# A nanobody against a hydrophobic pocket with an acidic rim

The site on the PqqA binding protein from Gammaproteobacteria posed two chemical demands. Its helices and loops enclosed a hydrophobic pocket, while acidic side chains lay along the rim. A binder had to cover the nonpolar surface without leaving the nearby carboxylates deprived of water or hydrogen-bond partners.

Target sequence: MNTESIPALSPLFRFQWEEAQQCHVVLYPEGMVKLSPSAGEIMKQVNGEANVATIIQTLSELFDGADVGDDVMAFIKEAEGNGWIQLK

Starting nanobody (VHH) sequence: EVQLVESGGGLVQAGGSLRLSCAASGFTVRKSVVGWYRQAPGKQRVVVASIDIDGDTEYSNSVKGRFTISRDNAKNTVYLQMNSLKPEDTAVYYCAKLNLFFDGYDESSVIYWGQGTQVTVSS

Structure prediction before any mutation:
Amino acid sequence: MNTESIPALSPLFRFQWEEAQQCHVVLYPEGMVKLSPSAGEIMKQVNGEANVATIIQTLSELFDGADVGDDVMAFIKEAEGNGWIQLK
Amino acid sequence: EVQLVESGGGLVQAGGSLRLSCAASGFTVRKSVVGWYRQAPGKQRVVVASIDIDGDTEYSNSVKGRFTISRDNAKNTVYLQMNSLKPEDTAVYYCAKLNLFFDGYDESSVIYWGQGTQVTVSS
């Protein structure tokens, strides 16, 4: 994966806010994954249009200039490995 | 280049104290989640303490009340003060930078590991 890759949700997966859980979740046919607040913020950026470099920049600004490049890359690799997202 | 360099380990008698240091470079400790892990011989590496970007700390039940994680942002360094040491605290202690976006403390949540420092508590 390089920073020009564009992540998007896989077709069978949904990302949404769950009022009962008071958190964002990733829904798939056989289950649900609850997300931490920070994982929710990264998944908001997974829209099929922004590349990884843009996502890193956006999240760095959101987290007060934090160095999140390696964090975002590792999250995206995990999410791709779990089948939540696809890279274009 | 990211590096985490632990120091302060050694041999100590039960009931004694040690302070471990983790000098970080290539990232800012204040803006990161940092944890201390330990691995006893033949065991899995497990978290003992963490400090998040807000300065909130968490501890494993086995060390609560005896260990304190802290940081010195000016030195970009994280500490583990270990008091009332027991032989079961004998392990290699690792400093780790955790992923800001993962929930939990298993090894998959760690982005970078230090090389470790040996702590041996004699009875």

All structures, and all gains and losses in binding, were computed rather than measured. Each design was made from the best one so far, called the template, and compared with it. Residues are numbered sequentially along each chain, not by an antibody scheme.

## The pocket and the CDR3 loop

The starting nanobody made most of its contacts through CDR3, placing F101 in the pocket and pairing K97 with target D71 in a salt bridge.

The first design combined F101P and D103I. Binder F101 had nestled among target S38, I42, L59, F63, V68, D71, V72 and F75, while binder D103 rested against target S36. Predicted binding was much weaker, and the nanobody could not be placed reliably. Proline lacks the reach of a phenyl ring and constrains the backbone, so it probably left the pocket unfilled.

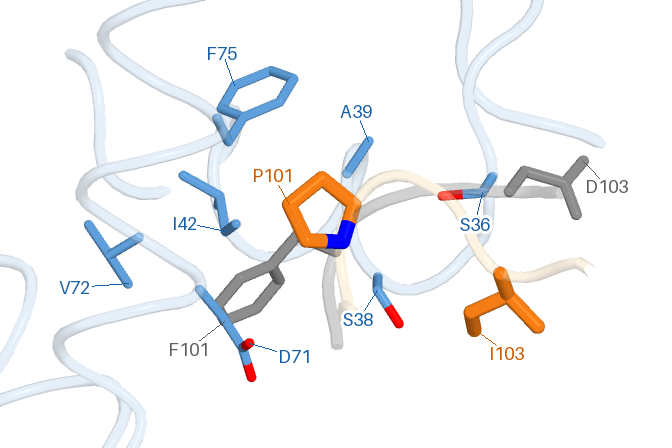
F101P and D103I are shown near target S36, I42 and F75, with old side chains in gray, new ones in orange and target residues in blue. Each close-up shows one of several predicted models, with close polar atoms joined by dashes; the text counts only contacts that most of the models share.

Next, D103V alone replaced the aspartate beside target S36. Predicted affinity was essentially unchanged, and the template was kept. Valine only grazed S36, suggesting that the carboxylate contributed little here and that proline had been the larger problem in the first design.

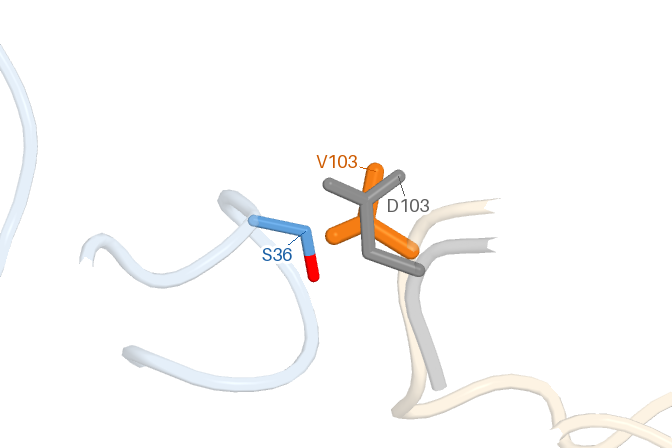
D103V is shown beside target S36.

N99R and F101Y altered both the pocket ring and an asparagine that lay against target D71 and hydrogen-bonded to its backbone. This design scored far below the template and had no dependable binding geometry. Tyrosine may have brought a hydroxyl into nonpolar surroundings, while arginine may have been too long to reproduce the hydrogen bond.

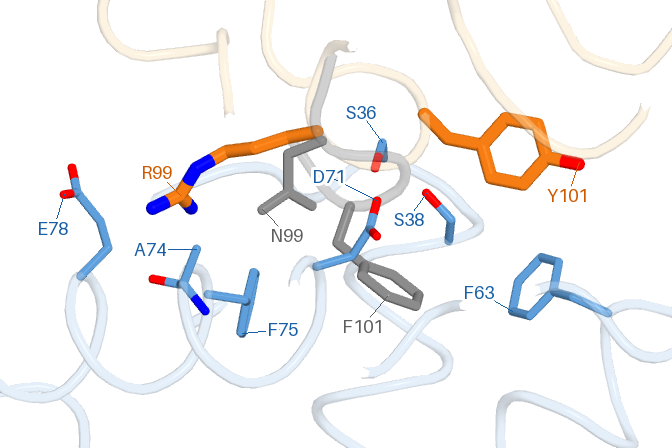
F101Y and N99R are overlaid on the template's pose near target F63, D71 and F75.

Another design paired F101L in the pocket with I111M, where isoleucine had touched target D70 and D71. The modelled interaction became much weaker, and no credible complex emerged. Both substitutions preserved nonpolar character, which suggested that shape mattered as well as hydrophobicity.

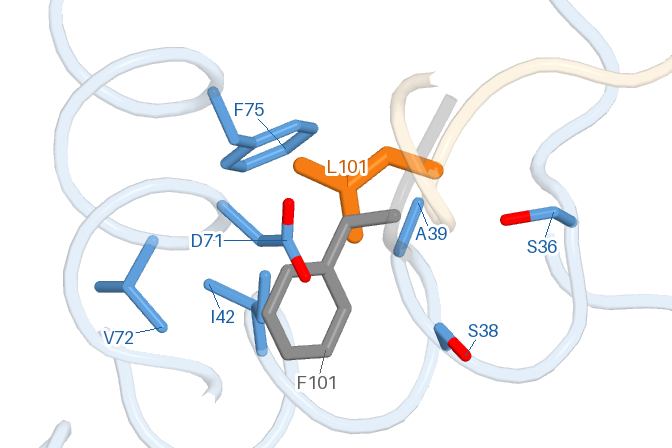
F101L is shown among target I42, V72 and F75.

F101S and Y112N replaced the pocket ring and a tyrosine that leaned on target D70 and hydrogen-bonded to it. Predicted affinity decreased sharply, leaving the binding mode uncertain. Two smaller, polar side chains probably could not cover the surfaces that the rings had occupied.

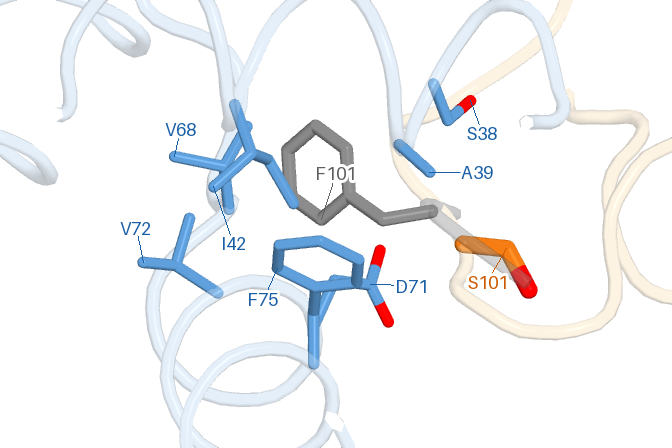
F101S is shown with target I42, V68, V72 and F75.

## The acidic rim and the neighbouring loop

N99H and I111N changed the binder's link to the backbone of target D71 and its aliphatic contact with target D70 and D71. The design was predicted to bind far more weakly. Its placement was unresolved even with F101 intact, implying that the pocket ring needed support at the rim.

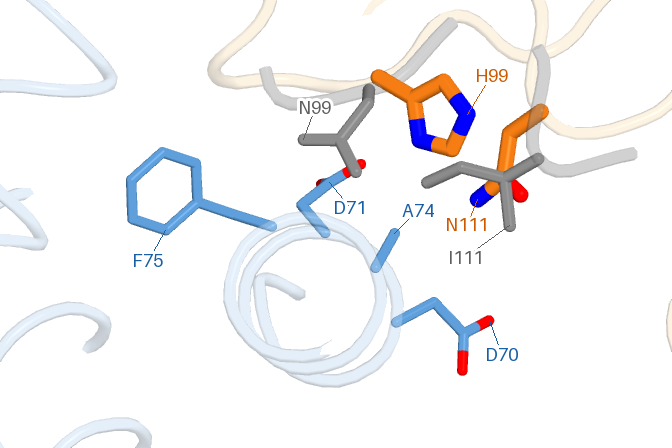
N99H and I111N are shown beside target D70, D71 and A74.

K31H, at a CDR1 lysine touching target A66, came with I111L, at the isoleucine against target D70 and D71. Predicted binding was stronger, and this design became the template. Both new residues kept the same partners, so the contacts did not explain the gain or show which substitution supplied it.

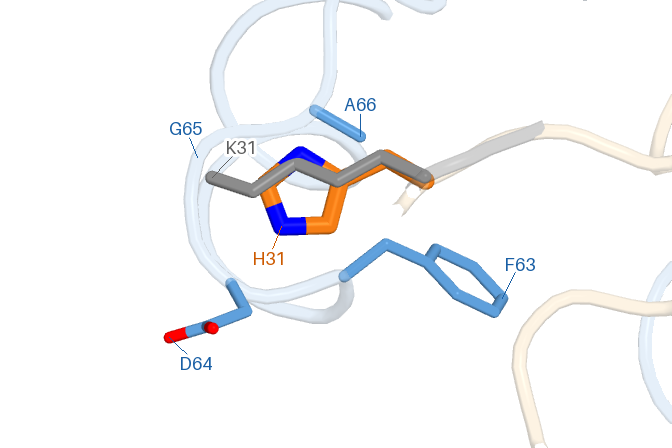
K31H is shown along target F63, D64, G65 and A66.

D103H and L111Y then put rings in place of the aspartate near target S36 and the new leucine against target D70 and D71. The result scored far below the template, without a trustworthy arrangement of the two proteins. Tyrosine may have crowded the rim, although histidine could also have contributed.

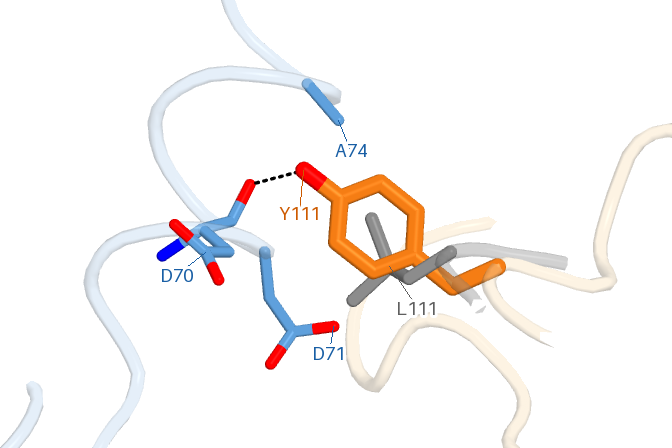
L111Y is shown with target D70, D71 and A74.

The same rim leucine was changed by L111F, together with F101E at the pocket ring. Predicted affinity fell steeply, and the model settled on no clear orientation. Burying a carboxylate in a nonpolar pocket near acidic residues would be costly, and a ring at binder position 111 may again have been too bulky.

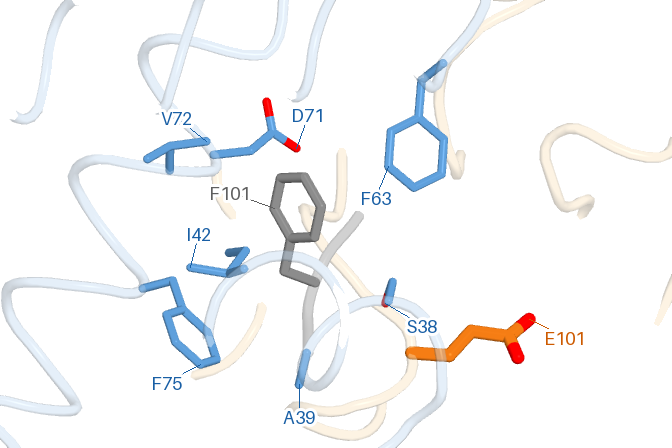
F101E is overlaid on the template's pose among target I42, F63, D71 and F75.

The single substitution F102R replaced a phenylalanine lying against target F75 and E78. The modelled interaction got stronger, and arginine was carried forward. It formed a salt bridge with target E78, while binder D103 gained hydrogen bonds to the side chain and backbone of target S36. A positive charge apparently suited this acidic edge, and a small adjustment of the loop may have helped.

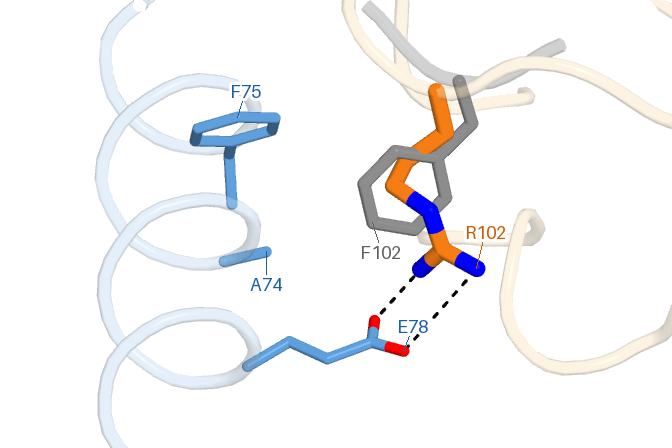
F102R is shown near target A74, F75 and E78.

L100K was combined with Y112H. Binder L100 had touched target F63 and made backbone hydrogen bonds to target S38 and D71, while binder Y112 bonded to target D70. Predicted binding was far weaker, with no reliable complex to inspect. Lysine may have placed charge too near the pocket, and the shorter histidine may have failed to reach D70.

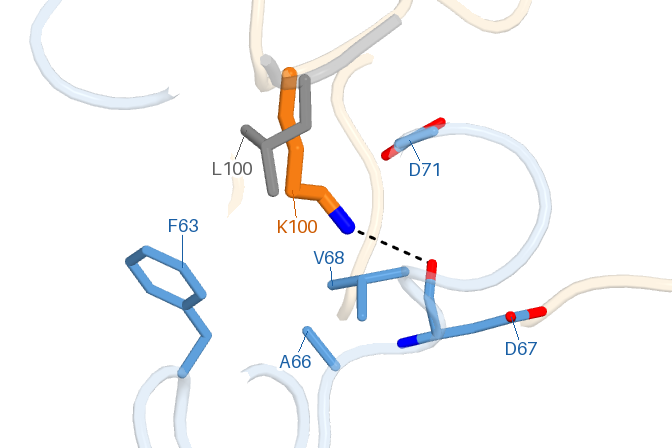
L100K is shown beside target F63, V68 and D71.

H31K restored the original lysine where histidine had touched target A66, and Y112K replaced the tyrosine bonded to target D70. This design scored far below the template. Binder K31 still touched A66 and added a backbone-to-backbone hydrogen bond with target D67, but binder K112 found no lasting partner. Binder F101 also lost its contact with target F75, and binder D103 lost its hydrogen bonds to target S36. A complementary charge seemed a poor replacement for the positioned tyrosine, though the reversion may have shared the cost.

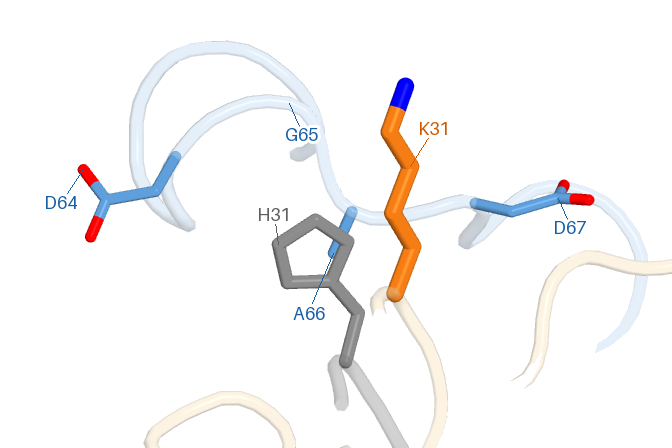
H31K is shown alongside target D64, G65, A66 and D67.

## The pocket and its flanks

L98D replaced a leucine that only brushed target D71, while F101L again exchanged the pocket ring for leucine. Predicted affinity dropped greatly, and the orientation of the nanobody was left in doubt. The added carboxylate may have repelled D71, and leucine may have filled the pocket incompletely.

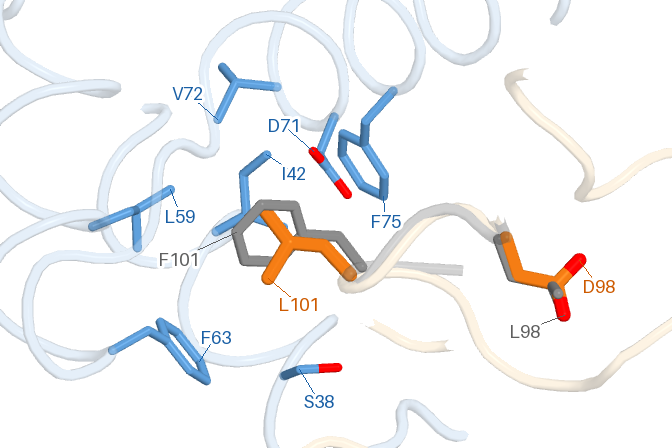
F101L and L98D are overlaid on the template's pose near target I42, L59, F63 and D71.

I53H changed a CDR2 isoleucine resting on target F63, while D103V replaced the aspartate now hydrogen-bonded to target S36. Predicted affinity increased, and both substitutions entered the template. Binder H53 stayed against F63, and V103 reached target W84. Elsewhere, binder L100 gained packing against target D71, and binder S108 hydrogen-bonded to target E78. Binder R102 lost its salt bridge, and Y112 lost its packing against target D70 while keeping the hydrogen bond.

The new contacts may have outweighed the lost ones. However, D103V alone had been neutral in an earlier template, so the gain could have come from histidine, from valine in its altered surroundings, or from both.

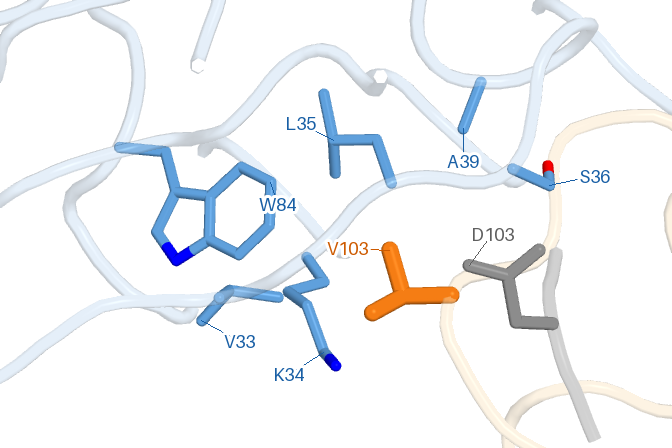
D103V is shown near target L35, S36 and W84.

R102G removed an arginine that now only skimmed target S36 and A39, and L111T replaced the leucine against target D71. The modelled interaction became much weaker. Glycine kept the same marginal contacts, but threonine had no persistent partner. Binder S108 lost its hydrogen bond to target E78, although binder H31 gained contact with target D64. A more flexible loop and reduced packing at the rim could both have contributed.

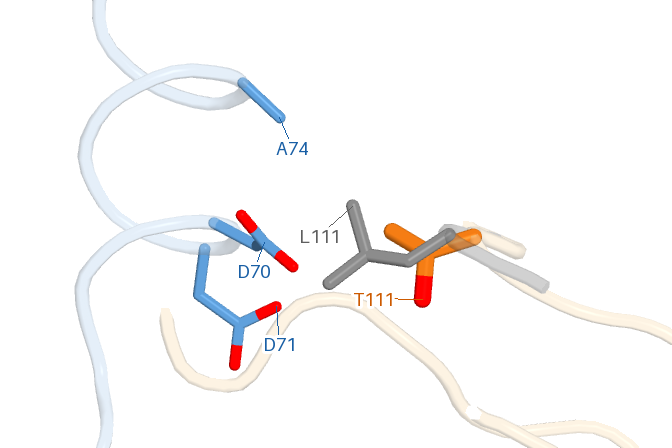
L111T is shown beside target D70, D71 and A74.

L111T, at the leucine against target D71, was next paired with H53I, which reverted the histidine on target F63. The design scored far below the template. This time threonine both touched D71 and hydrogen-bonded to it, and isoleucine stayed on F63, but binder L100 lost its packing against D71. The extra hydrogen bond apparently did not compensate for the loss of leucine at 111, histidine at 53, or both.

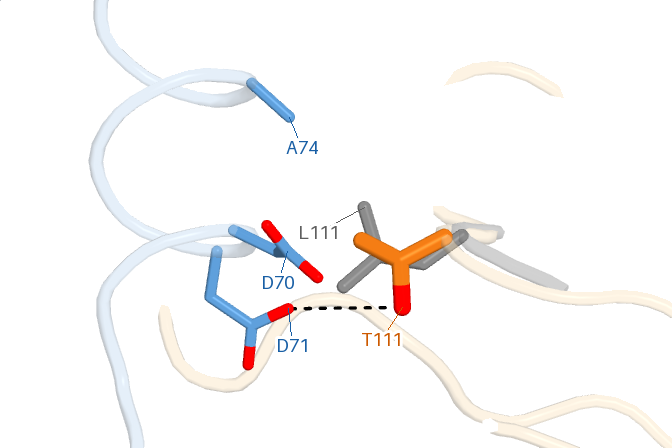
L111T is shown with target D70, D71 and A74.

N99S shortened the asparagine bonded to the backbone of target D71, and F101Y added a hydroxyl to the pocket ring. The nanobody was predicted to bind much more weakly and adopted no well-defined position. Serine may have fallen short of the target backbone, and the pocket may have had no room or partner for the hydroxyl.

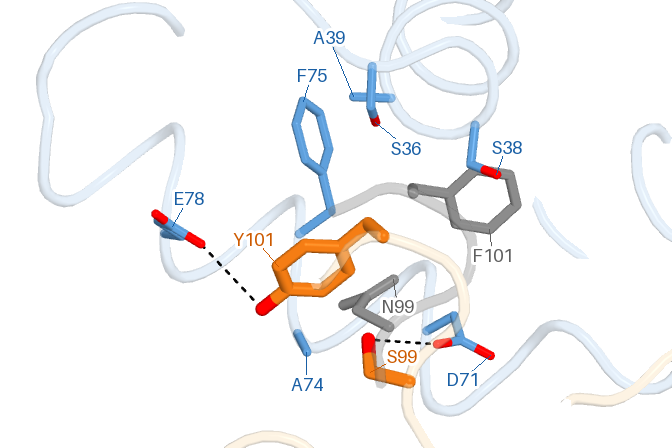
F101Y and N99S are shown near target S38, D71 and F75.

H31K, at the histidine touching target A66, was then combined with L100R. Binder L100 had lain against target S38, F63 and D71, with its backbone bonded to S38 and D71. Predicted affinity decreased sharply. Arginine retained only the F63 contact and the backbone bond to D71, while binder K31 disengaged from the target and binder H53 left F63. A long, charged side chain beside the pocket may have displaced the neighbouring loops, though the reversion could also have played a part.

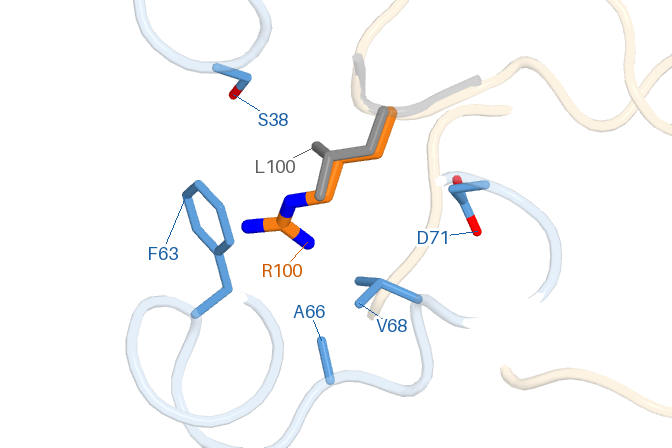
L100R is shown among target S38, F63, V68 and D71.

L100T changed the same leucine, and S108T added a methyl group to the serine bonded to target E78. Predicted binding was weaker, though the loss was smaller than in the preceding design. Binder T108 kept the bond to E78. Binder T100 still touched target F63 and D71 and added a side-chain hydrogen bond to D71 alongside its backbone bond, but it no longer engaged target S38. That loss was a plausible cause, although the two substitutions were not separated.

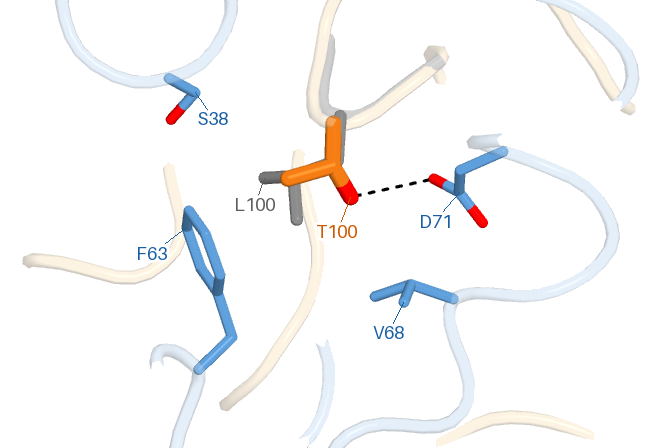
L100T is shown with target S38, F63, V68 and D71.

## The whole interface

The best design was the template that emerged from I53H and D103V. It carried K31H, I53H, F102R, D103V and I111L, scored far above the starting nanobody, and had a confidently predicted interface.

Final nanobody sequence: EVQLVESGGGLVQAGGSLRLSCAASGFTVRHSVVGWYRQAPGKQRVVVASIDHDGDTEYSNSVKGRFTISRDNAKNTVYLQMNSLKPEDTAVYYCAKLNLFRVGYDESSVLYWGQGTQVTVSS

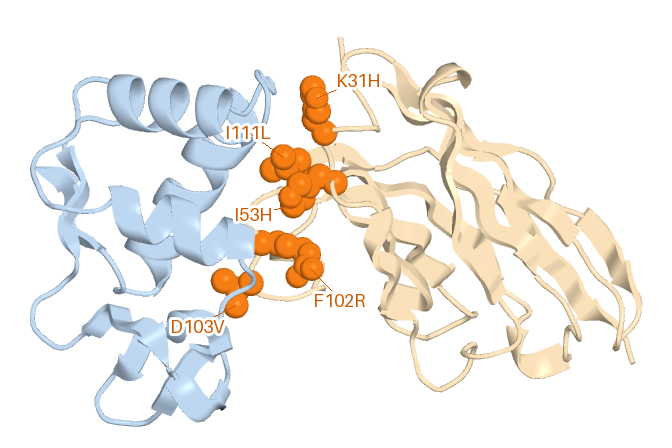
The final complex is shown with the target in pale blue, the binder in pale orange and the side chains that differ from the start as orange spheres.

The predictions favored phenylalanine at binder position 101, filling the pocket lined by target I42, L59, F63, V68, V72 and F75. Every design that replaced it scored far lower, although each also carried a second substitution. Beside it they favored leucine at 100, with its backbone bonded to target S38 and D71. At the acidic rim, the preferred arrangement surrounded target D71 with the charge of binder K97, the amide of N99 and the aliphatic side chain of L111, while the hydroxyls of binder Y112 and S108 met target D70 and E78.

The periphery allowed more change. The best design had histidines at binder positions 31 and 53, against target A66 and F63, and valine at 103, against target W84, though none was shown to help on its own. Arginine at 102 did help alone, but its salt bridge did not persist. The predictions disfavored designs with charged or polar side chains at 100 or 101, rings or small polar residues at 111, or replacements for N99 or Y112. Despite the acidic rim, they gave little support to exchanging a well-fitted side chain near the pocket for a positive charge.